The target was a DUF2325 domain-containing protein from Lentilactobacillus, possibly one domain of a larger chain, and the binder was a nanobody. The site combined the face of a helix with neighboring loops and a stretch near the target's C-terminus. All structures here were modeled, so every effect on binding is a prediction and not a measurement.

Target sequence: MTESHTNHSTNGRKNDGKTKLFKPTMDYDLSGKKVLMAGYGDHKAVAEQVVDAHNVDELCLYDEKTRGKGIQTNLNKAIKHADVVLVMLNSISHNTANQAISIAREQKKLVAATNVNSPLAIEQAISRALNHQPIYVPSHHVVE

Starting nanobody: EVQLVESGGGLVQAGGSLRLSCVASGITDPIIPWAWYRQPPGNERDWVATILLQFPDYADSVKGRFTVSRDNAKNTLYLQMNSLEPEDTATYYCWDDDNKIWGQGTLVTVSS

Predicted starting complex, target first:
């Protein structure tokens, strides 16, 4: 399914080109939920693999490259539309990350952040949000 | 390259307070979390607190007693420790999650 949303591959073998489908490592389900990704669009395809495997209703992108004078208003509206806010720390300005987390908490939305753009890291970040865990887990975090 | 230096440890009686500092010697990226860990005598390092931008998180054992904060102008991370208990006795380490480096540690001893 590398084919995100415009795909139509014909051949069985790769699945090839499609053998890159993300296989869930966790049992949560995103049915009925909308996920907002805050960061550059370059990472949307990776996040899409993960949330699609968990049956998300919608994945939206807040790409700060397309914002104007209404950045706080646009972000507020995007977060209001979402159930879960995923902050991509490697692909976002400090100001936008700060606003996204603050607004998400004010609106009582689920929020998590990651500085690693991999399917597993994204899956784990969403799990933290769903379970009301810390927004970010450092690499030497030992959890009992 | 960044180096981290902790300070502020010492001997304190139970119920007392200490403030630890961790000074970074290079440019740090404030979006990358800084953290405090501690290593009790004879044990492994345990996570204590993390701050991402202005958003702190704490281990359950220190919530309500410890406060992590940062001063970006001084490249310094702080840990305010109140209502100290003998179980808080440990060497406290600063961790920079971006550069994957530890400080040297500062010893906190809480006497009963």

Residues are numbered sequentially along each chain, without an antibody numbering scheme. In the starting model, the nanobody's CDR1 lay against the target's Leu89, His94 and Tyr136. CDR2 reached from the helix at Ala97 through Ser102 across to Pro134, while CDR3 and nearby framework residues met Tyr136 through His140. This design served as the first lead.

The first candidate carried glutamine in place of both Asp29 in CDR1 and Trp95 in CDR3, and predicted binding was about the same. Asp29 had hydrogen-bonded to the target's His94 and Trp95 had rested against His140, whereas neither glutamine held a steady contact. Those interactions seemed dispensable, though new contacts elsewhere may have compensated.

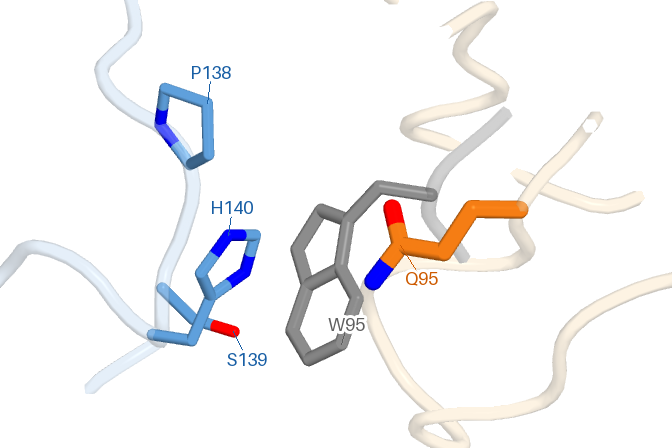
Glutamine in place of Trp95 near the target's Pro138, Ser139 and His140, with the old side chain gray, the new one orange and target residues blue. Each close-up shows one of several predicted models, with close polar atoms joined by dashes; the description keeps to bonds found in a majority of the models.

With proline in place of Ile31 in CDR1 and isoleucine in place of Phe55 in CDR2, predicted affinity decreased sharply. Ile31 had touched the target's Leu89 and His94, and Phe55 had covered Asn98, Ile101 and Ser102. The model found no reliable binding arrangement, and either mutation could have been responsible.

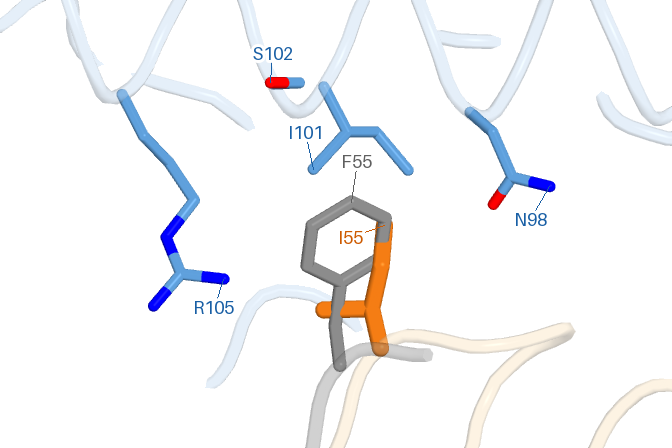
Isoleucine in place of Phe55, with the target's Asn98, Ile101, Ser102 and Arg105.

Arginine in place of Leu52 in CDR2 was expected to make a much weaker binder. The leucine had sat against the target's Leu89, and with arginine the nanobody could not be placed with confidence. A long, charged side chain probably suited this greasy spot poorly, since burying a charge means stripping away its water.

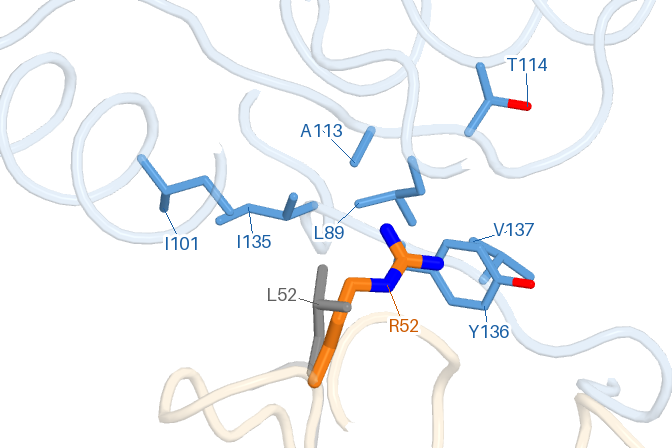
Arginine in place of Leu52, overlaid on the earlier design's pose near the target's Leu89, Ile101 and Tyr136.

Next came methionine in place of Phe55, and predicted binding was weaker. Methionine is hydrophobic but flexible, and it lacks the flat ring that had lain across the target's helix around Ile101. The resulting complex was uncertain, suggesting that hydrophobicity alone was not enough here.

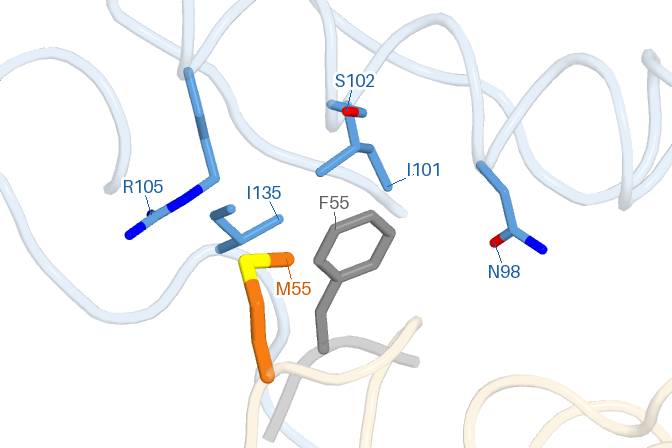
Methionine in place of Phe55, beside the target's Asn98, Ile101, Ser102 and Arg105.

One candidate combined alanine in place of Pro33 in CDR1, phenylalanine in place of Leu53 in CDR2 and glutamine in place of Trp95. Predicted affinity increased, and it became the current lead. Leu53 had reached the target's Ala97 and Asn98, and the larger ring extended that coverage to Leu89, His94 and Ile101. Ala33 still met Tyr136, while Gln95 only grazed His140.

The nanobody's Thr50 and Leu52 also settled against Tyr136, and Asp29 lost its hydrogen bond to His94. The broad reach of Phe53 was a plausible source of the gain, but this candidate could not separate the three mutations.

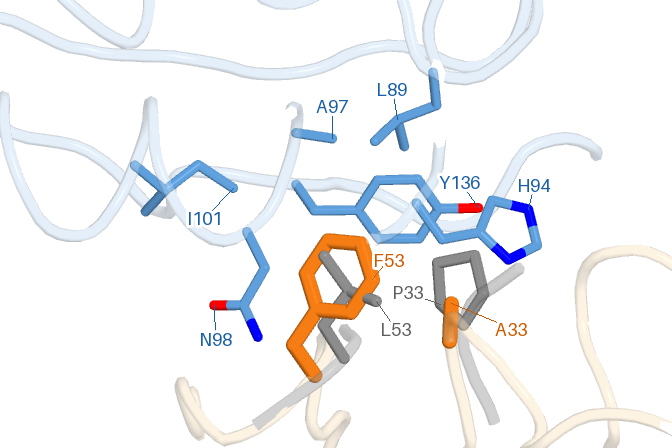
Phenylalanine in place of Leu53 and alanine in place of Pro33, with the target's Leu89, His94, Ala97, Asn98, Ile101 and Tyr136.

Threonine in place of Gln54 in CDR2, together with serine in place of Lys100 in CDR3, gave weaker predicted binding. Gln54 had hydrogen-bonded to the target's Asn98, and Lys100 to Ser139. Both bonds disappeared, probably because the replacements, though polar, were too short to span the gaps.

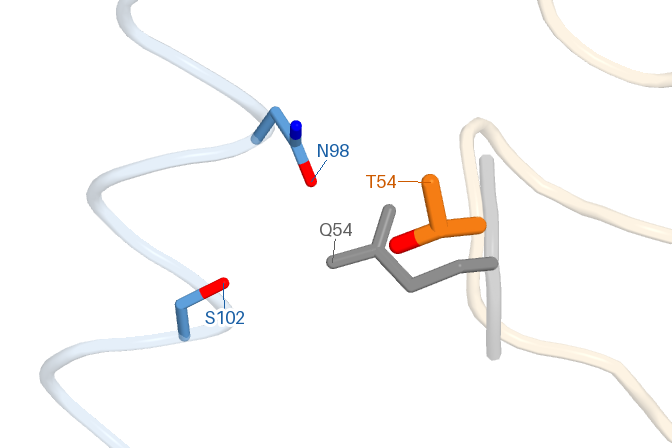
Threonine in place of Gln54, near the target's Asn98 and Ser102.

A candidate with phenylalanine in place of Asp57 in CDR2 and asparagine in place of Asp97 in CDR3 was expected to be a far weaker binder. Asp57 had lain against the target's Pro134. Asp97 had hydrogen-bonded to Tyr136 and to both the side chain and backbone of Ser139. No dependable complex emerged. Asparagine trades a charged hydrogen-bond acceptor for a neutral amide, which may have upset that network, but the added bulk at 57 could also have been at fault.

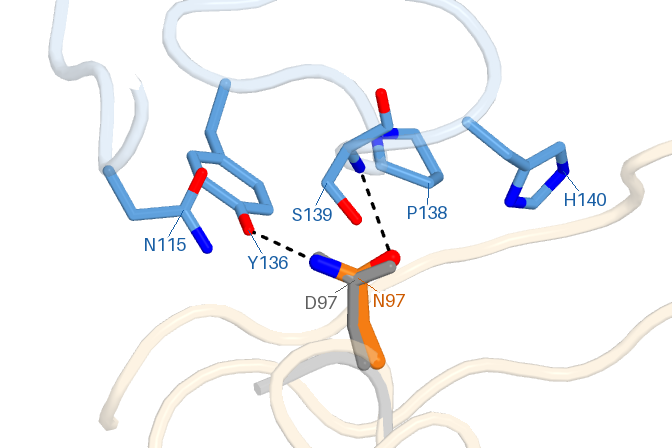
Asparagine in place of Asp97, with the target's Tyr136, Pro138 and Ser139.

Valine in place of Thr50 in CDR2 increased predicted affinity, and the current lead took on this mutation. The two side chains have nearly the same shape, but valine has a methyl where threonine has a hydroxyl. It kept the contact with the target's Tyr136 and added Pro138, so a fully nonpolar group apparently fitted better against those rings. In the framework, Trp47 gained contact with Pro134 and His141, and Tyr37 with His141.

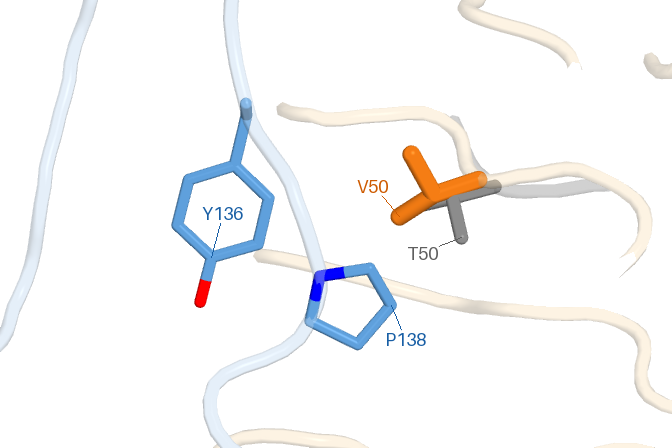
Valine in place of Thr50, next to the target's Tyr136 and Pro138.

Predicted binding was much weaker with phenylalanine in place of Ala33 and tyrosine in place of Asp57. Phe33 reached beyond the target's Tyr136 to Leu89 and Asn115. However, Asp57 had by now been hydrogen-bonding to the backbone of Ile135 and Tyr136, and Tyr57 merely leaned on Ile135. The nanobody shifted, undoing the recent framework contacts, perhaps because the two rings needed more room than the site offered.

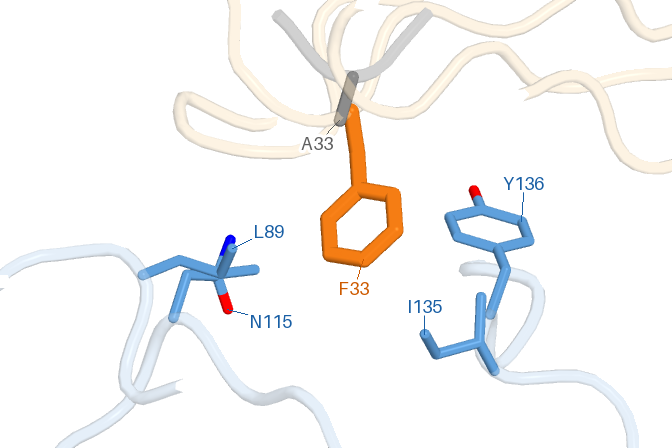
Phenylalanine in place of Ala33, among the target's Leu89, Asn115, Ile135 and Tyr136.

Threonine in place of Asp57 left predicted affinity essentially unchanged, and the current lead stayed as it was. Threonine kept the contact with the target's Pro134 and the hydrogen bond to the Tyr136 backbone, though not the one to Ile135. A small polar group seemed adequate here even without a negative charge.

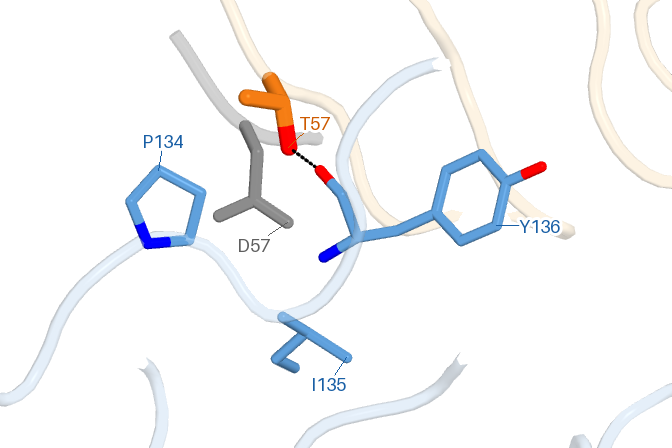
Threonine in place of Asp57, alongside the target's Pro134, Ile135 and Tyr136.

Isoleucine in place of Phe55 returned, this time alone, and predicted affinity decreased steeply. In the current lead, the ring lay over the target's Ile101, Ser102 and Arg105. With isoleucine, the nanobody's position became uncertain. As with methionine, a side chain without a broad aromatic face appeared to be a poor substitute on this helix.

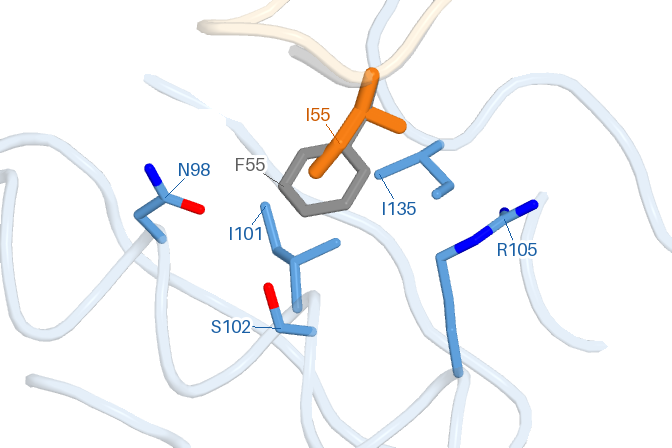
Isoleucine in place of Phe55, overlaid on the earlier design's pose by the target's Ile101, Ser102 and Arg105.

The candidate with serine in place of Asp57 and glycine in place of Lys100 was expected to be a stronger binder, and it became the current lead. Ser57 preserved the contact with the target's Pro134 and the backbone hydrogen bonds to Ile135 and Tyr136, while Gly100 gave up the bond to Ser139. The contacts did not explain the gain, and neither mutation could claim it alone. Still, the lysine's bond was evidently expendable, which made Gln54 the likelier loss in the earlier pairing.

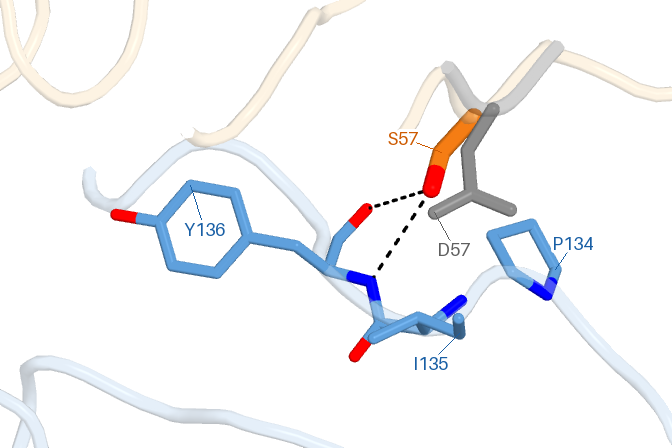
Serine in place of Asp57, with the target's Pro134, Ile135 and Tyr136.

Putting leucine back in place of Phe53 decreased predicted affinity. The side chain retreated to the target's Ala97 and Asn98, letting go of Leu89, His94 and Ile101, and new contacts elsewhere did not make up the difference. This reversal isolated a benefit from Phe53, most likely because its ring bridged the helix and the loop bearing Leu89.

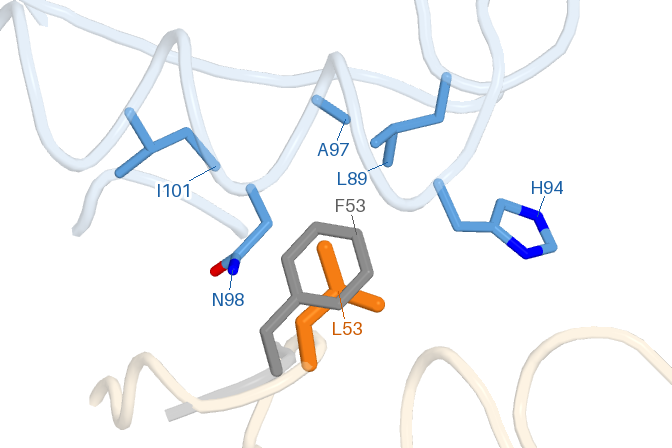
Leucine in place of Phe53, facing the target's Leu89, His94, Ala97, Asn98 and Ile101.

Three CDR2 mutations then arrived together: lysine in place of Leu52, valine in place of Phe53 and isoleucine in place of Ser57. Predicted binding was far weaker, with no trustworthy placement on the target. The candidate put a charge where leucine had met the target's Leu89 and Tyr136, shrank the bridging ring, and removed the hydroxyl beside the Ile135 and Tyr136 backbone. Any of these could have contributed.

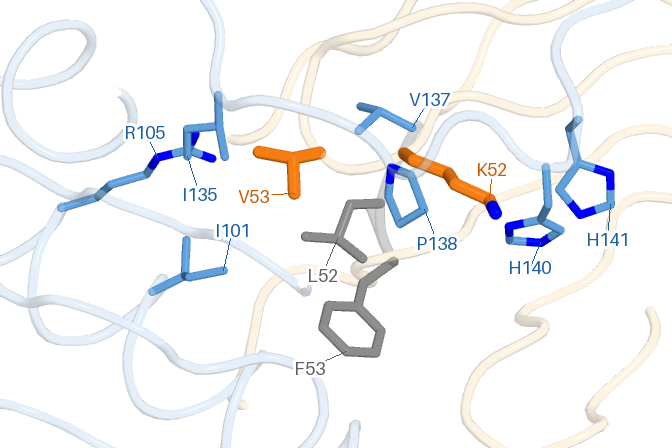
Lysine in place of Leu52 and valine in place of Phe53, with target residues including Ile101, Arg105, Ile135 and Val137.

Tryptophan in place of Val50, paired with glutamine in place of Asp97, brought a large decrease in predicted affinity. The model gave no convincing complex. Tryptophan may have been too large for valine's spot against the target's Tyr136 and Pro138, and the longer, neutral glutamine may have missed aspartate's hydrogen bonds to Tyr136 and Ser139.

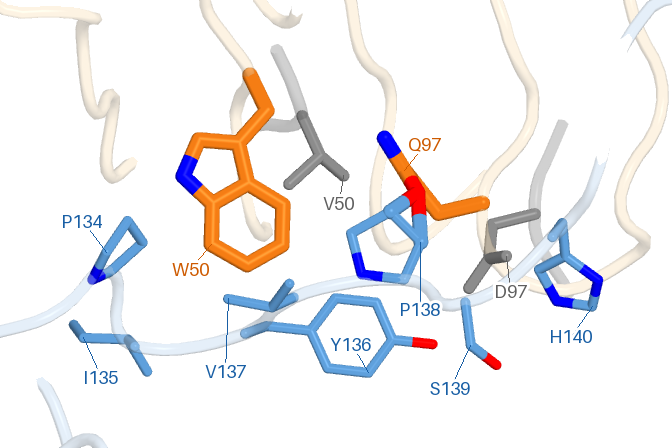
Glutamine in place of Asp97 and tryptophan in place of Val50, along the target's Pro134 through His140.

Another candidate had aspartate in place of Leu52, asparagine in place of Tyr58 in CDR2 and leucine in place of Asp97. It was expected to be a much weaker binder, and how it would sit on the target was unresolved. Tyr58 had only brushed the target's Pro134, so the other mutations were likelier causes. One set a charge against Leu89 and Tyr136, and the other left a side chain unable to hydrogen-bond to Tyr136 or Ser139.

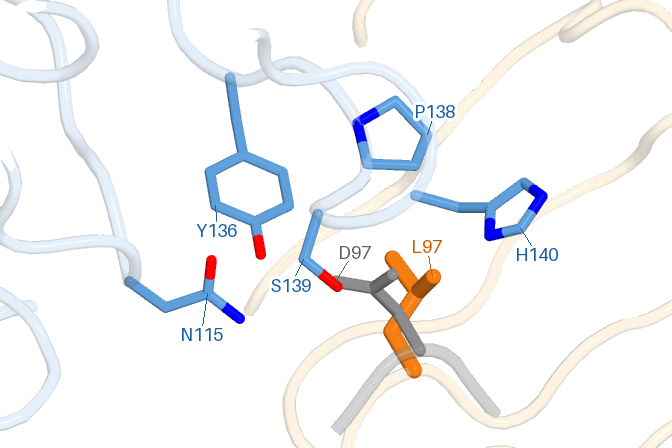
Leucine in place of Asp97, overlaid on the earlier design's pose near the target's Tyr136, Pro138 and Ser139.

With tryptophan in place of Phe55 and tyrosine in place of Ser57, predicted binding was weaker. Trp55 kept phenylalanine's helix contacts and added the target's Asn98, while Tyr57 lay along Pro134 through Tyr136 without serine's backbone hydrogen bonds. The nanobody's Leu52 and Phe53 lost touch with Leu89, and Gln54 lost its bond to Asn98. The larger rings may have displaced the rest of CDR2.

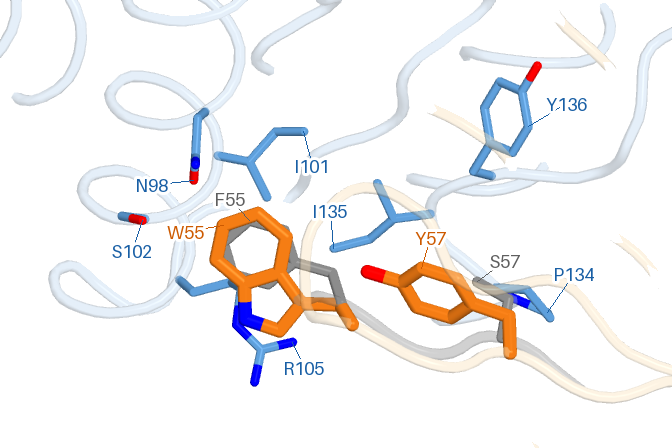
Tryptophan in place of Phe55 and tyrosine in place of Ser57, with the target's Asn98, Ile101, Ser102, Arg105 and Pro134 through Tyr136.

Serine in place of Phe53, tyrosine in place of Phe55 and leucine in place of Tyr58 together decreased predicted affinity greatly. Ser53 hydrogen-bonded to the target's Asn98, but the ring's broad packing was gone, as was the bond from Gln54. Tyr55 held Ile101 and Arg105 and exchanged Ser102 for Ile135, while Leu58 made no lasting contact. Losing Phe53 probably mattered, given the leucine reversal, though its share could not be separated.

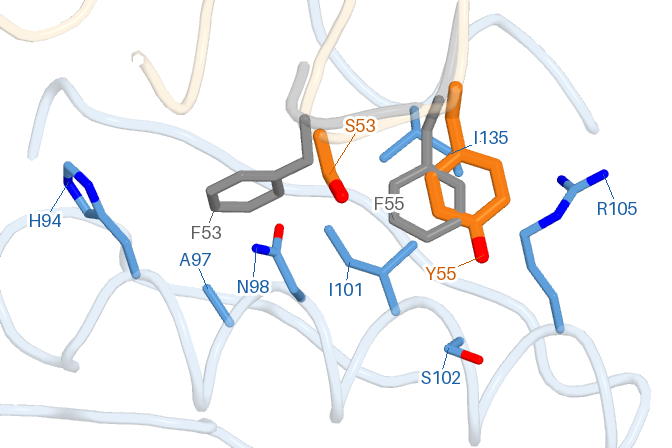
Tyrosine in place of Phe55 and serine in place of Phe53, near the target's His94, Asn98, Ile101, Arg105 and Ile135.

The best design overall was the lead that had acquired Ser57 and Gly100, which also carried Ala33, Val50, Phe53 and Gln95. Its interface was modeled with confidence, and its predicted binding was far stronger than that of the starting nanobody.

Final nanobody: EVQLVESGGGLVQAGGSLRLSCVASGITDPIIAWAWYRQPPGNERDWVAVILFQFPSYADSVKGRFTVSRDNAKNTLYLQMNSLEPEDTATYYCQDDDNGIWGQGTLVTVSS

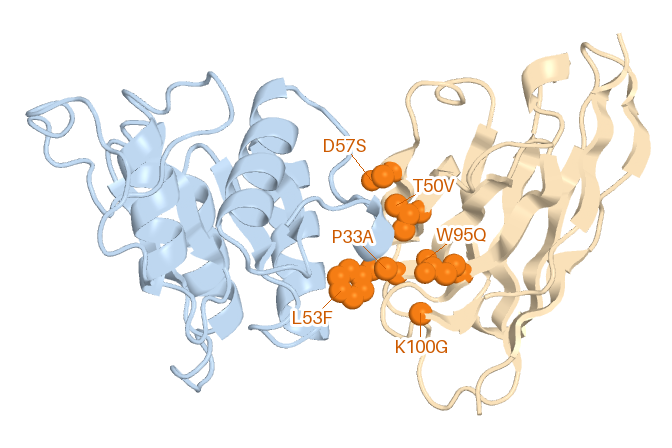
The final complex, with the target pale blue, the nanobody pale orange and side chains that differ from the start shown as orange spheres.

For this target, the predictions favored a hydrophobic CDR2 with polar contacts at its edges. On the binder, that meant phenylalanine at 53 to span the target's Leu89 and helix, and phenylalanine at 55 over Ile101, Ser102 and Arg105. Leucine at 52 suited Leu89 and Tyr136, and a compact, nonpolar valine at 50 suited Tyr136 and Pro138, with the framework's Trp47 alongside.

Among the polar positions, the predictions favored a small hydrogen-bonding side chain such as serine at 57, facing the target's Ile135 and Tyr136 backbone. They also supported keeping Gln54 for Asn98 and Asp97 for Tyr136 and Ser139, although those two were only ever changed in combination. The original contacts of the binder's Asp29, Trp95 and Lys100 appeared optional. The modeled results argued against a charge at 52, a smaller side chain at 53 or a nonaromatic one at 55 and, less certainly because those mutations came in groups, against bulky rings at 33, 50 or 57.